Minibinder designs against a cyanobacterial helix-turn-helix regulator

The surface the binder covers is a short, polar helix, the loops on either side of it and the C-terminal tail of a helix-turn-helix transcriptional regulator from Cyanobacteriota. All structures and binding effects described here come from computation, and none is an experimental measurement.

Target sequence: MTKDQQQQEYDRESPLKRRREELGLTQRDVALALGKTVQTVSNWETGLYEAKLTPRDLKALCRLLKWTLEELPDYFGSPQLQ

Starting minibinder, 91 residues: QLSPEESDRYVRRLARRIRRRGPEAARRIIRQIIREAIREGAVDPENYYYGPDPDVGPEEQIEGGIRLLRFMMRSPRLQPIVRRTARRLLQ

Computed backbone of the complex, before any changes:
């Protein structure tokens, strides 16, 4: 190895999934807070689709997940698809 | 096996061919490629889910599917299946 490439292929999870699980919330809890389906939240977490939220929905999400603007990730899904 | 740059170039070309078919056919073709890759690759279908989503319009569903195909093209196991299936479906 010419570089420290084993420095790590971290298992990169969805930031949305990680935070929701830290708080003991299900995908259903998130879906209900945003008026979305559970499948839509699941698709955000895998990275299949990008979350596109109105400012109102984004405020609701940040309140639910206890995120400040600085803590809000740039993407919600697994980086594997992104 | 393609290099990362060759794989990306292949996917860009594949995506153009798929998009030309119109949104209904494009989604059908993407679904067929993914389904065949899951089957022949013997991989967990939950890792490669591609189905309807009422909150997503047809154009965005195509782009999500193309992202998934690009992801599959990174796998040495799945890459040849994706390429073979795409050639068959887009002839």

Each design is made from, and compared with, the best one so far, called the parent. Substitutions are always in the binder. The first parent is the starting design, which cannot be placed on the target with confidence.

D53A+E60V removes two acids, one in a loop and one in helix 3, neither with a known partner on the target. The mutant is classified as affinity-reducing in the prediction. It has no reliable pose either, and the effect cannot be assigned to one substitution.

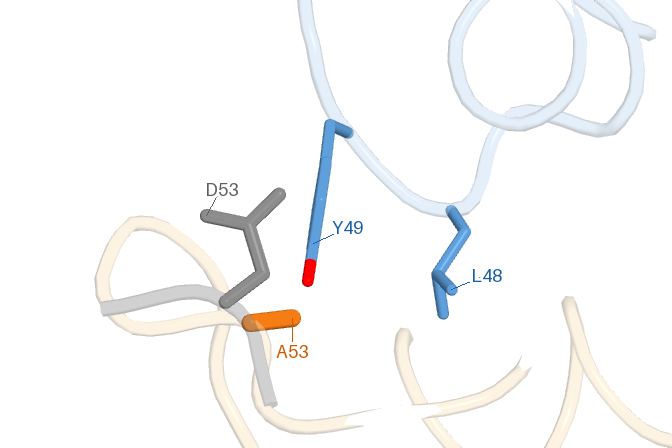
D53A near target L48 and Y49, with the old binder laid onto the new pose (old side chain gray, new one orange, target residues blue). Each close-up shows one of several predicted models, with close polar atoms joined by dashes; the text goes by what most predictions agree on, which may be fewer bonds.

Y50A+L68V trims a loop aromatic and a helix 3 leucine, whose contacts in the parent are unknown. The binder carrying both is predicted to underperform the parent. Both changes give up hydrophobic surface, but with the pose still uncertain there is no telling whether that matters at the interface or within the binder.

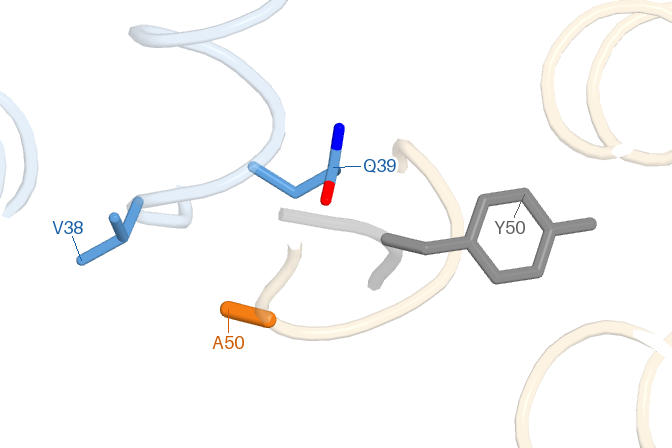
Y50A near target V38 and Q39, with the old binder laid onto the new pose.

L68V now changes that leucine alone. With this substitution, binding would probably be compromised. No dependable pose emerges. Valine is shorter than leucine, and its β-branched side chain is less suited to a helix, either of which could be the cost.

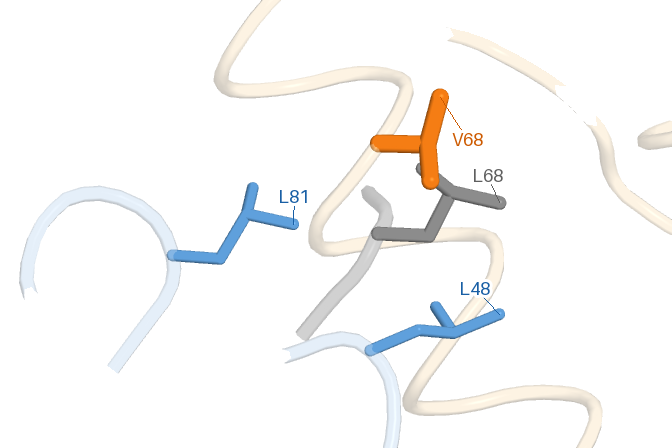
L68V with target L48 and L81.

L68T puts a small polar residue at the same helix 3 position. The variant is thought to leave the binder less able to bind the target. Its placement is again unresolved. Threonine shares valine's branching and short reach, so the two results together suggest that such shapes are a poor replacement for leucine here.

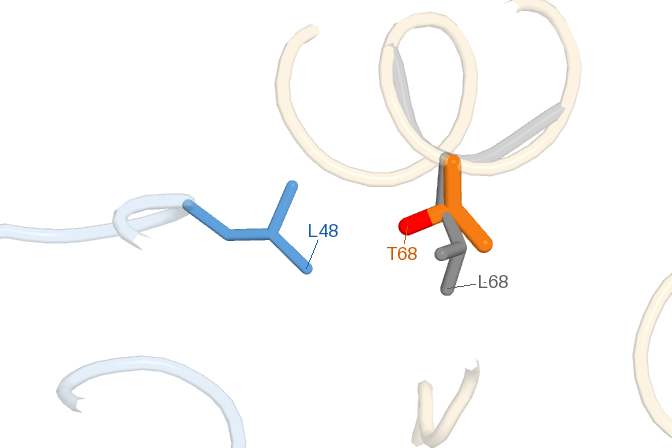
L68T near target L48, with the old binder laid onto the new pose.

P52Y+D55Q replaces a proline and an acid in the loop before helix 3, neither with established contacts. This is likely a poorer binder than the parent. Losing proline's backbone restraint or the negative charge might be responsible, but there is no trustworthy pose to check against.

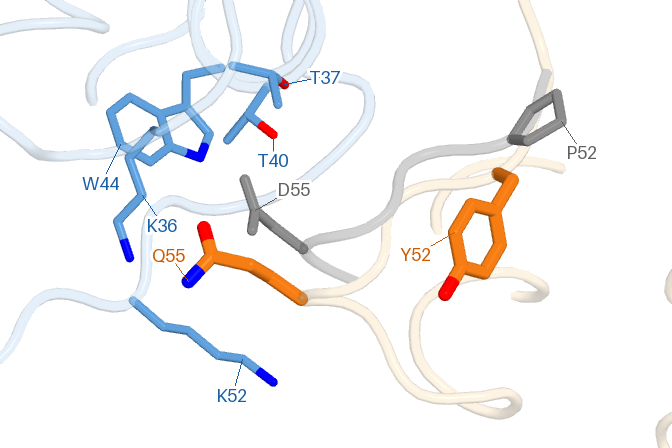
D55Q and P52Y with target K36, T37, T40, W44 and K52.

Q61R+L68F+R74F moves a positive charge toward the start of helix 3 and adds two aromatic rings, at positions with no assigned partners. Binding-wise, the variant is predicted to be impaired. It remains unplaced, and the three effects cannot be separated.

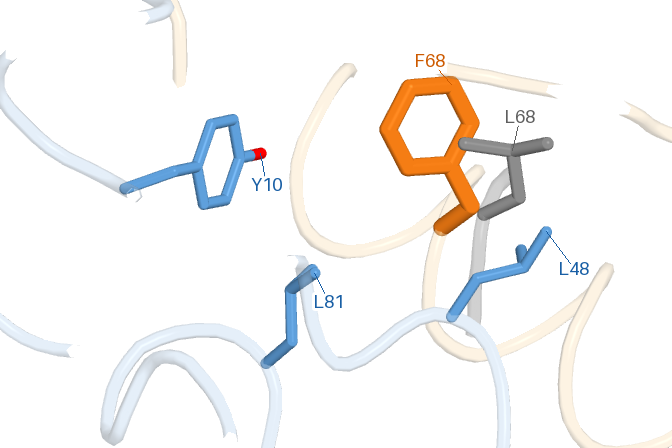
L68F with target Y10, L48 and L81.

R67F exchanges a helix 3 arginine, its contacts undetermined, for an aromatic. The computed classification is affinity-reducing. No contacts can be read for the mutant either. Phenylalanine has neither arginine's charge nor its hydrogen-bond donors, and the position may need one of these.

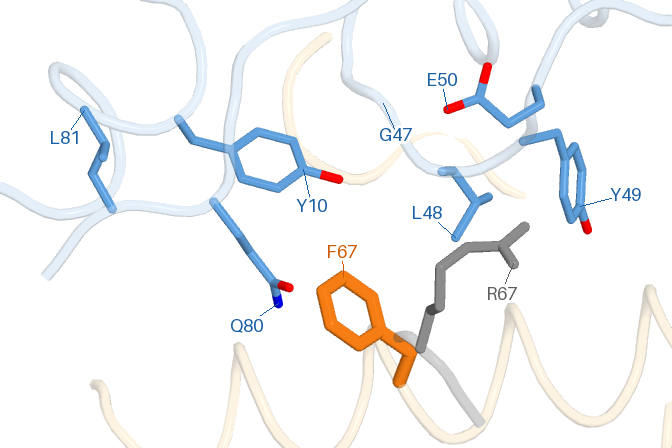
R67F with target Y10, G47, L48, Y49, E50, Q80 and L81.

F71R makes the opposite exchange one helical turn along, again without known contacts. The resulting binder is predicted to roughly match the parent and is not carried forward. Since neither has a settled pose, the tie says little about what this position needs.

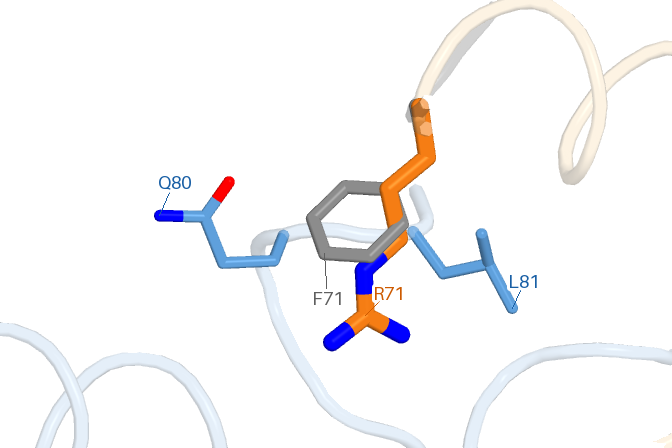
F71R with target Q80 and L81.

Q61W+G64L+R74L puts hydrophobic side chains in place of a glutamine, a glycine and an arginine on helix 3, none with defined partners. If these substitutions were made, binding would probably be weakened. The added hydrophobic bulk does not produce a credible pose, and no single substitution can be blamed.

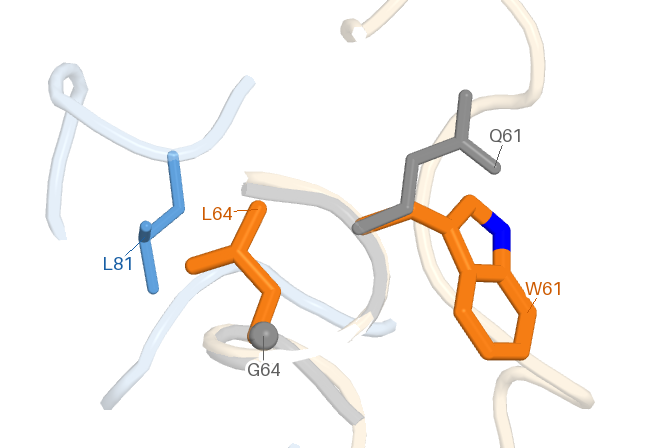
G64L and Q61W near target L81, with the old binder laid onto the new pose.

V56D+Q79R adds a negative charge in the loop and a positive one in helix 4, where the parent's contacts are unknown. The variant is expected to be less able to bind the target. The docking stays ambiguous, leaving the result without a structural explanation.

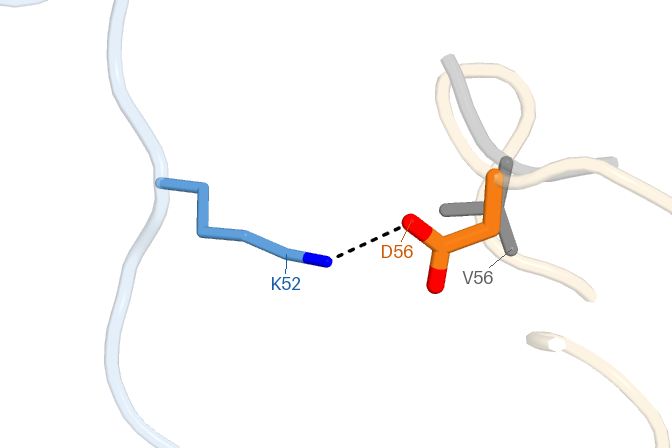
V56D near target K52, with the old binder laid onto the new pose.

D55P+V56D+Q61N moves the loop's acid along by one residue, inserts a proline in its place and shortens a helix 3 amide, all at sites without assigned contacts. This is likely a weaker binder than the parent. It too lacks a firm pose. Both designs containing V56D fall behind, though neither tests it alone.

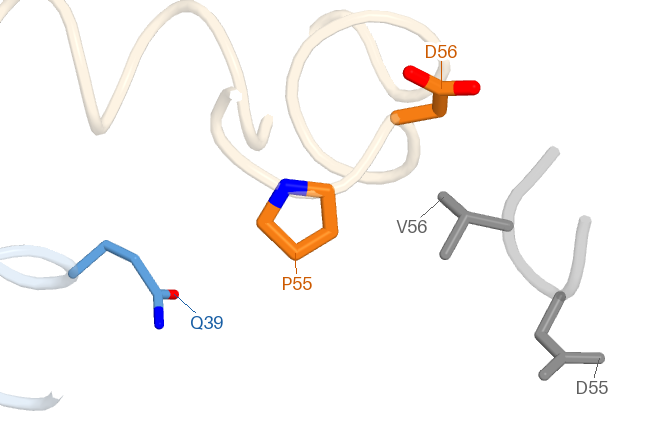
D55P and V56D near target Q39, with the old binder laid onto the new pose.

D55E lengthens the loop aspartate, which has no established partner, by one methylene. Predicted binding is improved, and this design becomes the parent. The binder now has a defined pose, in which E55 rests against target K36 and T40 and forms a salt bridge with K36. The charge is unchanged, so the likely gain is reach: glutamate can bring its carboxylate to the lysine while its longer stem lies along the surface.

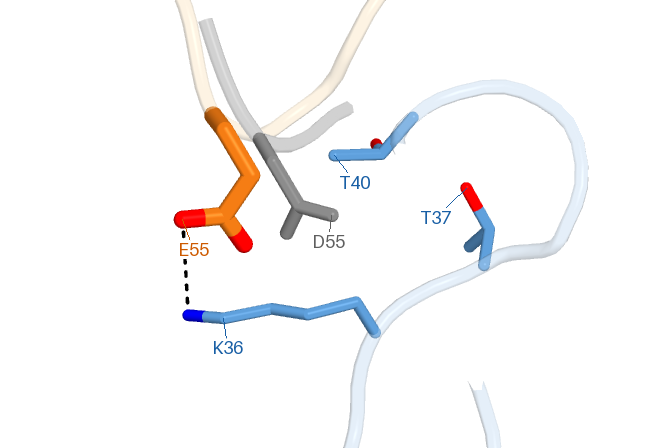
D55E with target K36, T37 and T40.

A42G+Y48F removes a methyl and a hydroxyl from two loop residues, neither of which touches the target consistently. The mutant is predicted to be affinity-enhancing, and both substitutions are carried forward. G42 and F48 make no lasting contact either, so the interface does not explain the gain. An indirect effect on loop conformation is possible.

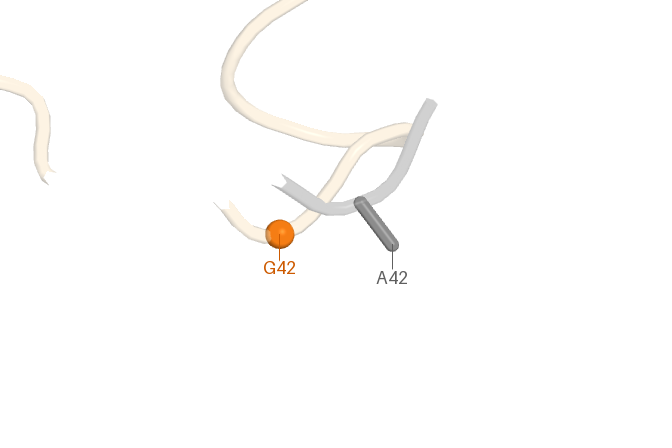
A42G, with no target residue close enough to be drawn.

G65Y+L68Y places two tyrosines on helix 3. In the parent, G65 has no persistent target contact and L68 only grazes target L81. This binder is predicted to underperform the parent by a wide margin. The defined pose is lost. Two large rings about a turn apart may crowd the interface or disturb the binder's own packing, and the tyrosine at 68 continues a pattern of losses whenever that leucine is replaced.

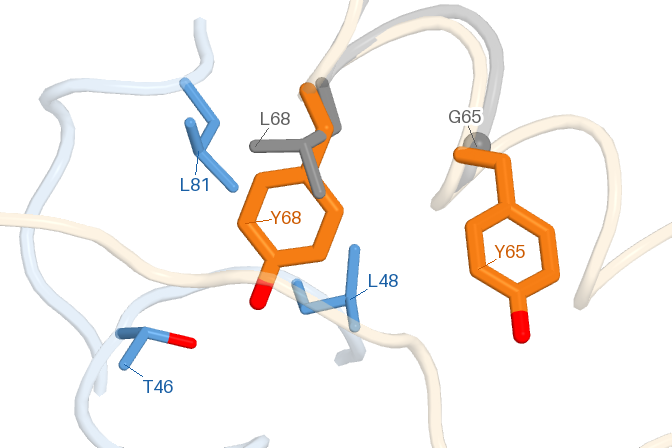
L68Y and G65Y with target T46, L48 and L81, the variant laid onto the earlier design's pose.

Y49N+D53N introduces two loop asparagines. In the parent, binder Y49 lies against target Q39, while D53 hydrogen-bonds to target T40 and N43 and packs against target T40 and Y49. With this pair, binding would probably be improved, and the design becomes the parent. N49 hydrogen-bonds to target Q39 and S42 and makes a backbone hydrogen bond with N43, while N53 keeps the contacts of the aspartate. Binder P54 also settles against target T37, although binder E46 comes close to the like-charged target E45. Small amides that both donate and accept hydrogen bonds plausibly suit this polar helix, but the two substitutions are not tested separately.

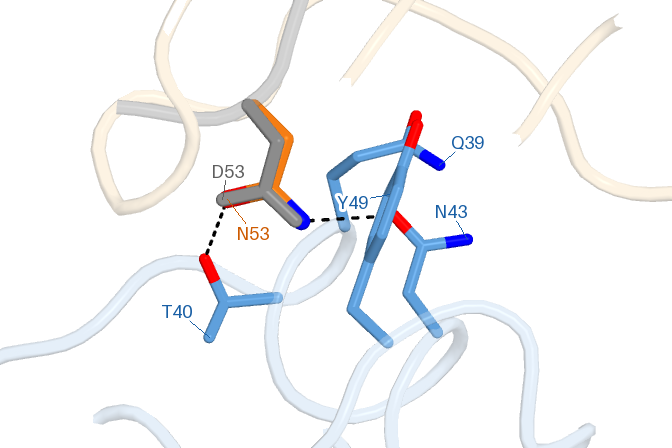
D53N with target Q39, T40, N43 and Y49.

V56I adds one carbon to a loop valine that packs against target Y49. The variant is thought to leave the binder far less able to bind, and it is set aside. I56 still meets target Y49, but its surroundings rearrange. Binder Y50 gains contact with target L48, G51 a backbone hydrogen bond with Q39, and E55 a hydrogen bond with T37, while binder E46 leaves target E45. Binder N49 loses its hydrogen bond to Q39, and N53 its packing against T40. The larger side chain may nudge the loop in a way this parent accommodates poorly, though these mixed changes do not account for the size of the drop.

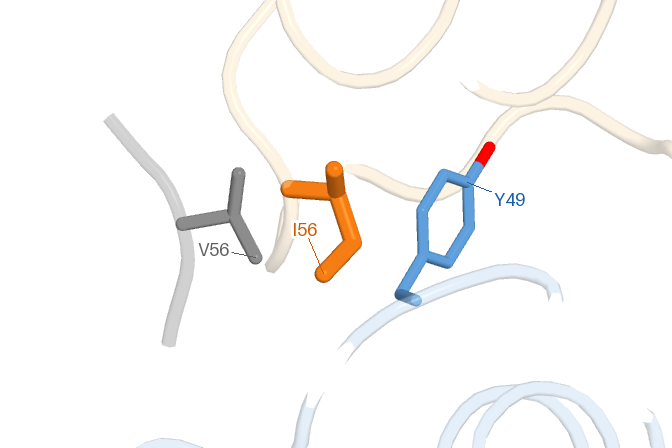
V56I with target Y49.

V56I+G57D+G65Y combines that isoleucine with replacements for two glycines, one in the loop and one in helix 3. In the parent, V56 sits against target Y49 and neither glycine has a regular target contact. This is likely a better binder than the parent, and all three substitutions are kept. The pose shifts. I56 stays on target Y49, D57 makes no consistent contact, and Y65 lightly brushes target L48 and Y49. Binder F48 now packs against target T46 and Q80 and makes a backbone hydrogen bond with N43.

As with V56I alone, the N49 bond to target Q39 and the N53 packing on target T40 are lost, as is the close approach of binder E46 to target E45, so those changes cannot by themselves explain either result. Replacing the glycines may restrain the backbone in an arrangement that accommodates isoleucine and brings F48 onto the target. The credit belongs to the combination.

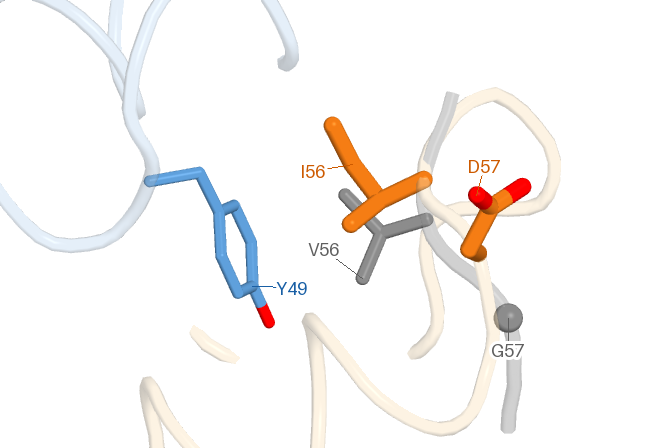
V56I and G57D with target Y49.

This design, A42G+Y48F+Y49N+D53N+D55E+V56I+G57D+G65Y, is the best overall. It is predicted to bind far better than the starting design, and its interface is modelled with confidence.

Final sequence: QLSPEESDRYVRRLARRIRRRGPEAARRIIRQIIREAIREGGVDPENFNYGPNPEIDPEEQIEGYIRLLRFMMRSPRLQPIVRRTARRLLQ

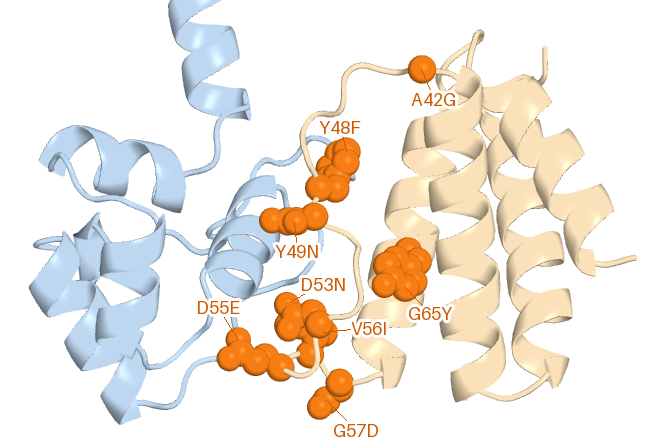
The whole final complex, with the target pale blue, the binder pale orange and side chains that differ from the start as orange spheres.

For this target, the predictions favor a binder loop that lays hydrogen bonds along the polar helix. The binder backbone at F48 and N49 bonds to target N43, and at G51 and P52 to target Q39, while the amide of N53 bonds to T40 and N43. Position 55 favors an acid with glutamate's reach, the only single substitution predicted to help. In the final pose, E55 lies against target K36 and hydrogen-bonds to T37 and T40. Hydrophobic contact flanks this network, with binder F48 on target T46, Q80 and L81, and binder I56 on target Y49.

Helix 3 supplies the rest, mostly through long polar side chains. E60 forms a salt bridge with target K52, Q61 packs against target Y49, R67 bonds to the backbone of target L48, and R74 to that of Q80 and Q82. F71 covers target Q80 and L81, although its importance in this pose is untested.

The predictions argue against phenylalanine at 67 and against replacing L68, particularly with valine or threonine. Designs that make positions 60, 61 or 74 hydrophobic also fall behind, but only combinations were tried, and on a parent without a reliable pose. Isoleucine at 56 is favored only in company with D57 and Y65, so it should not be transferred alone.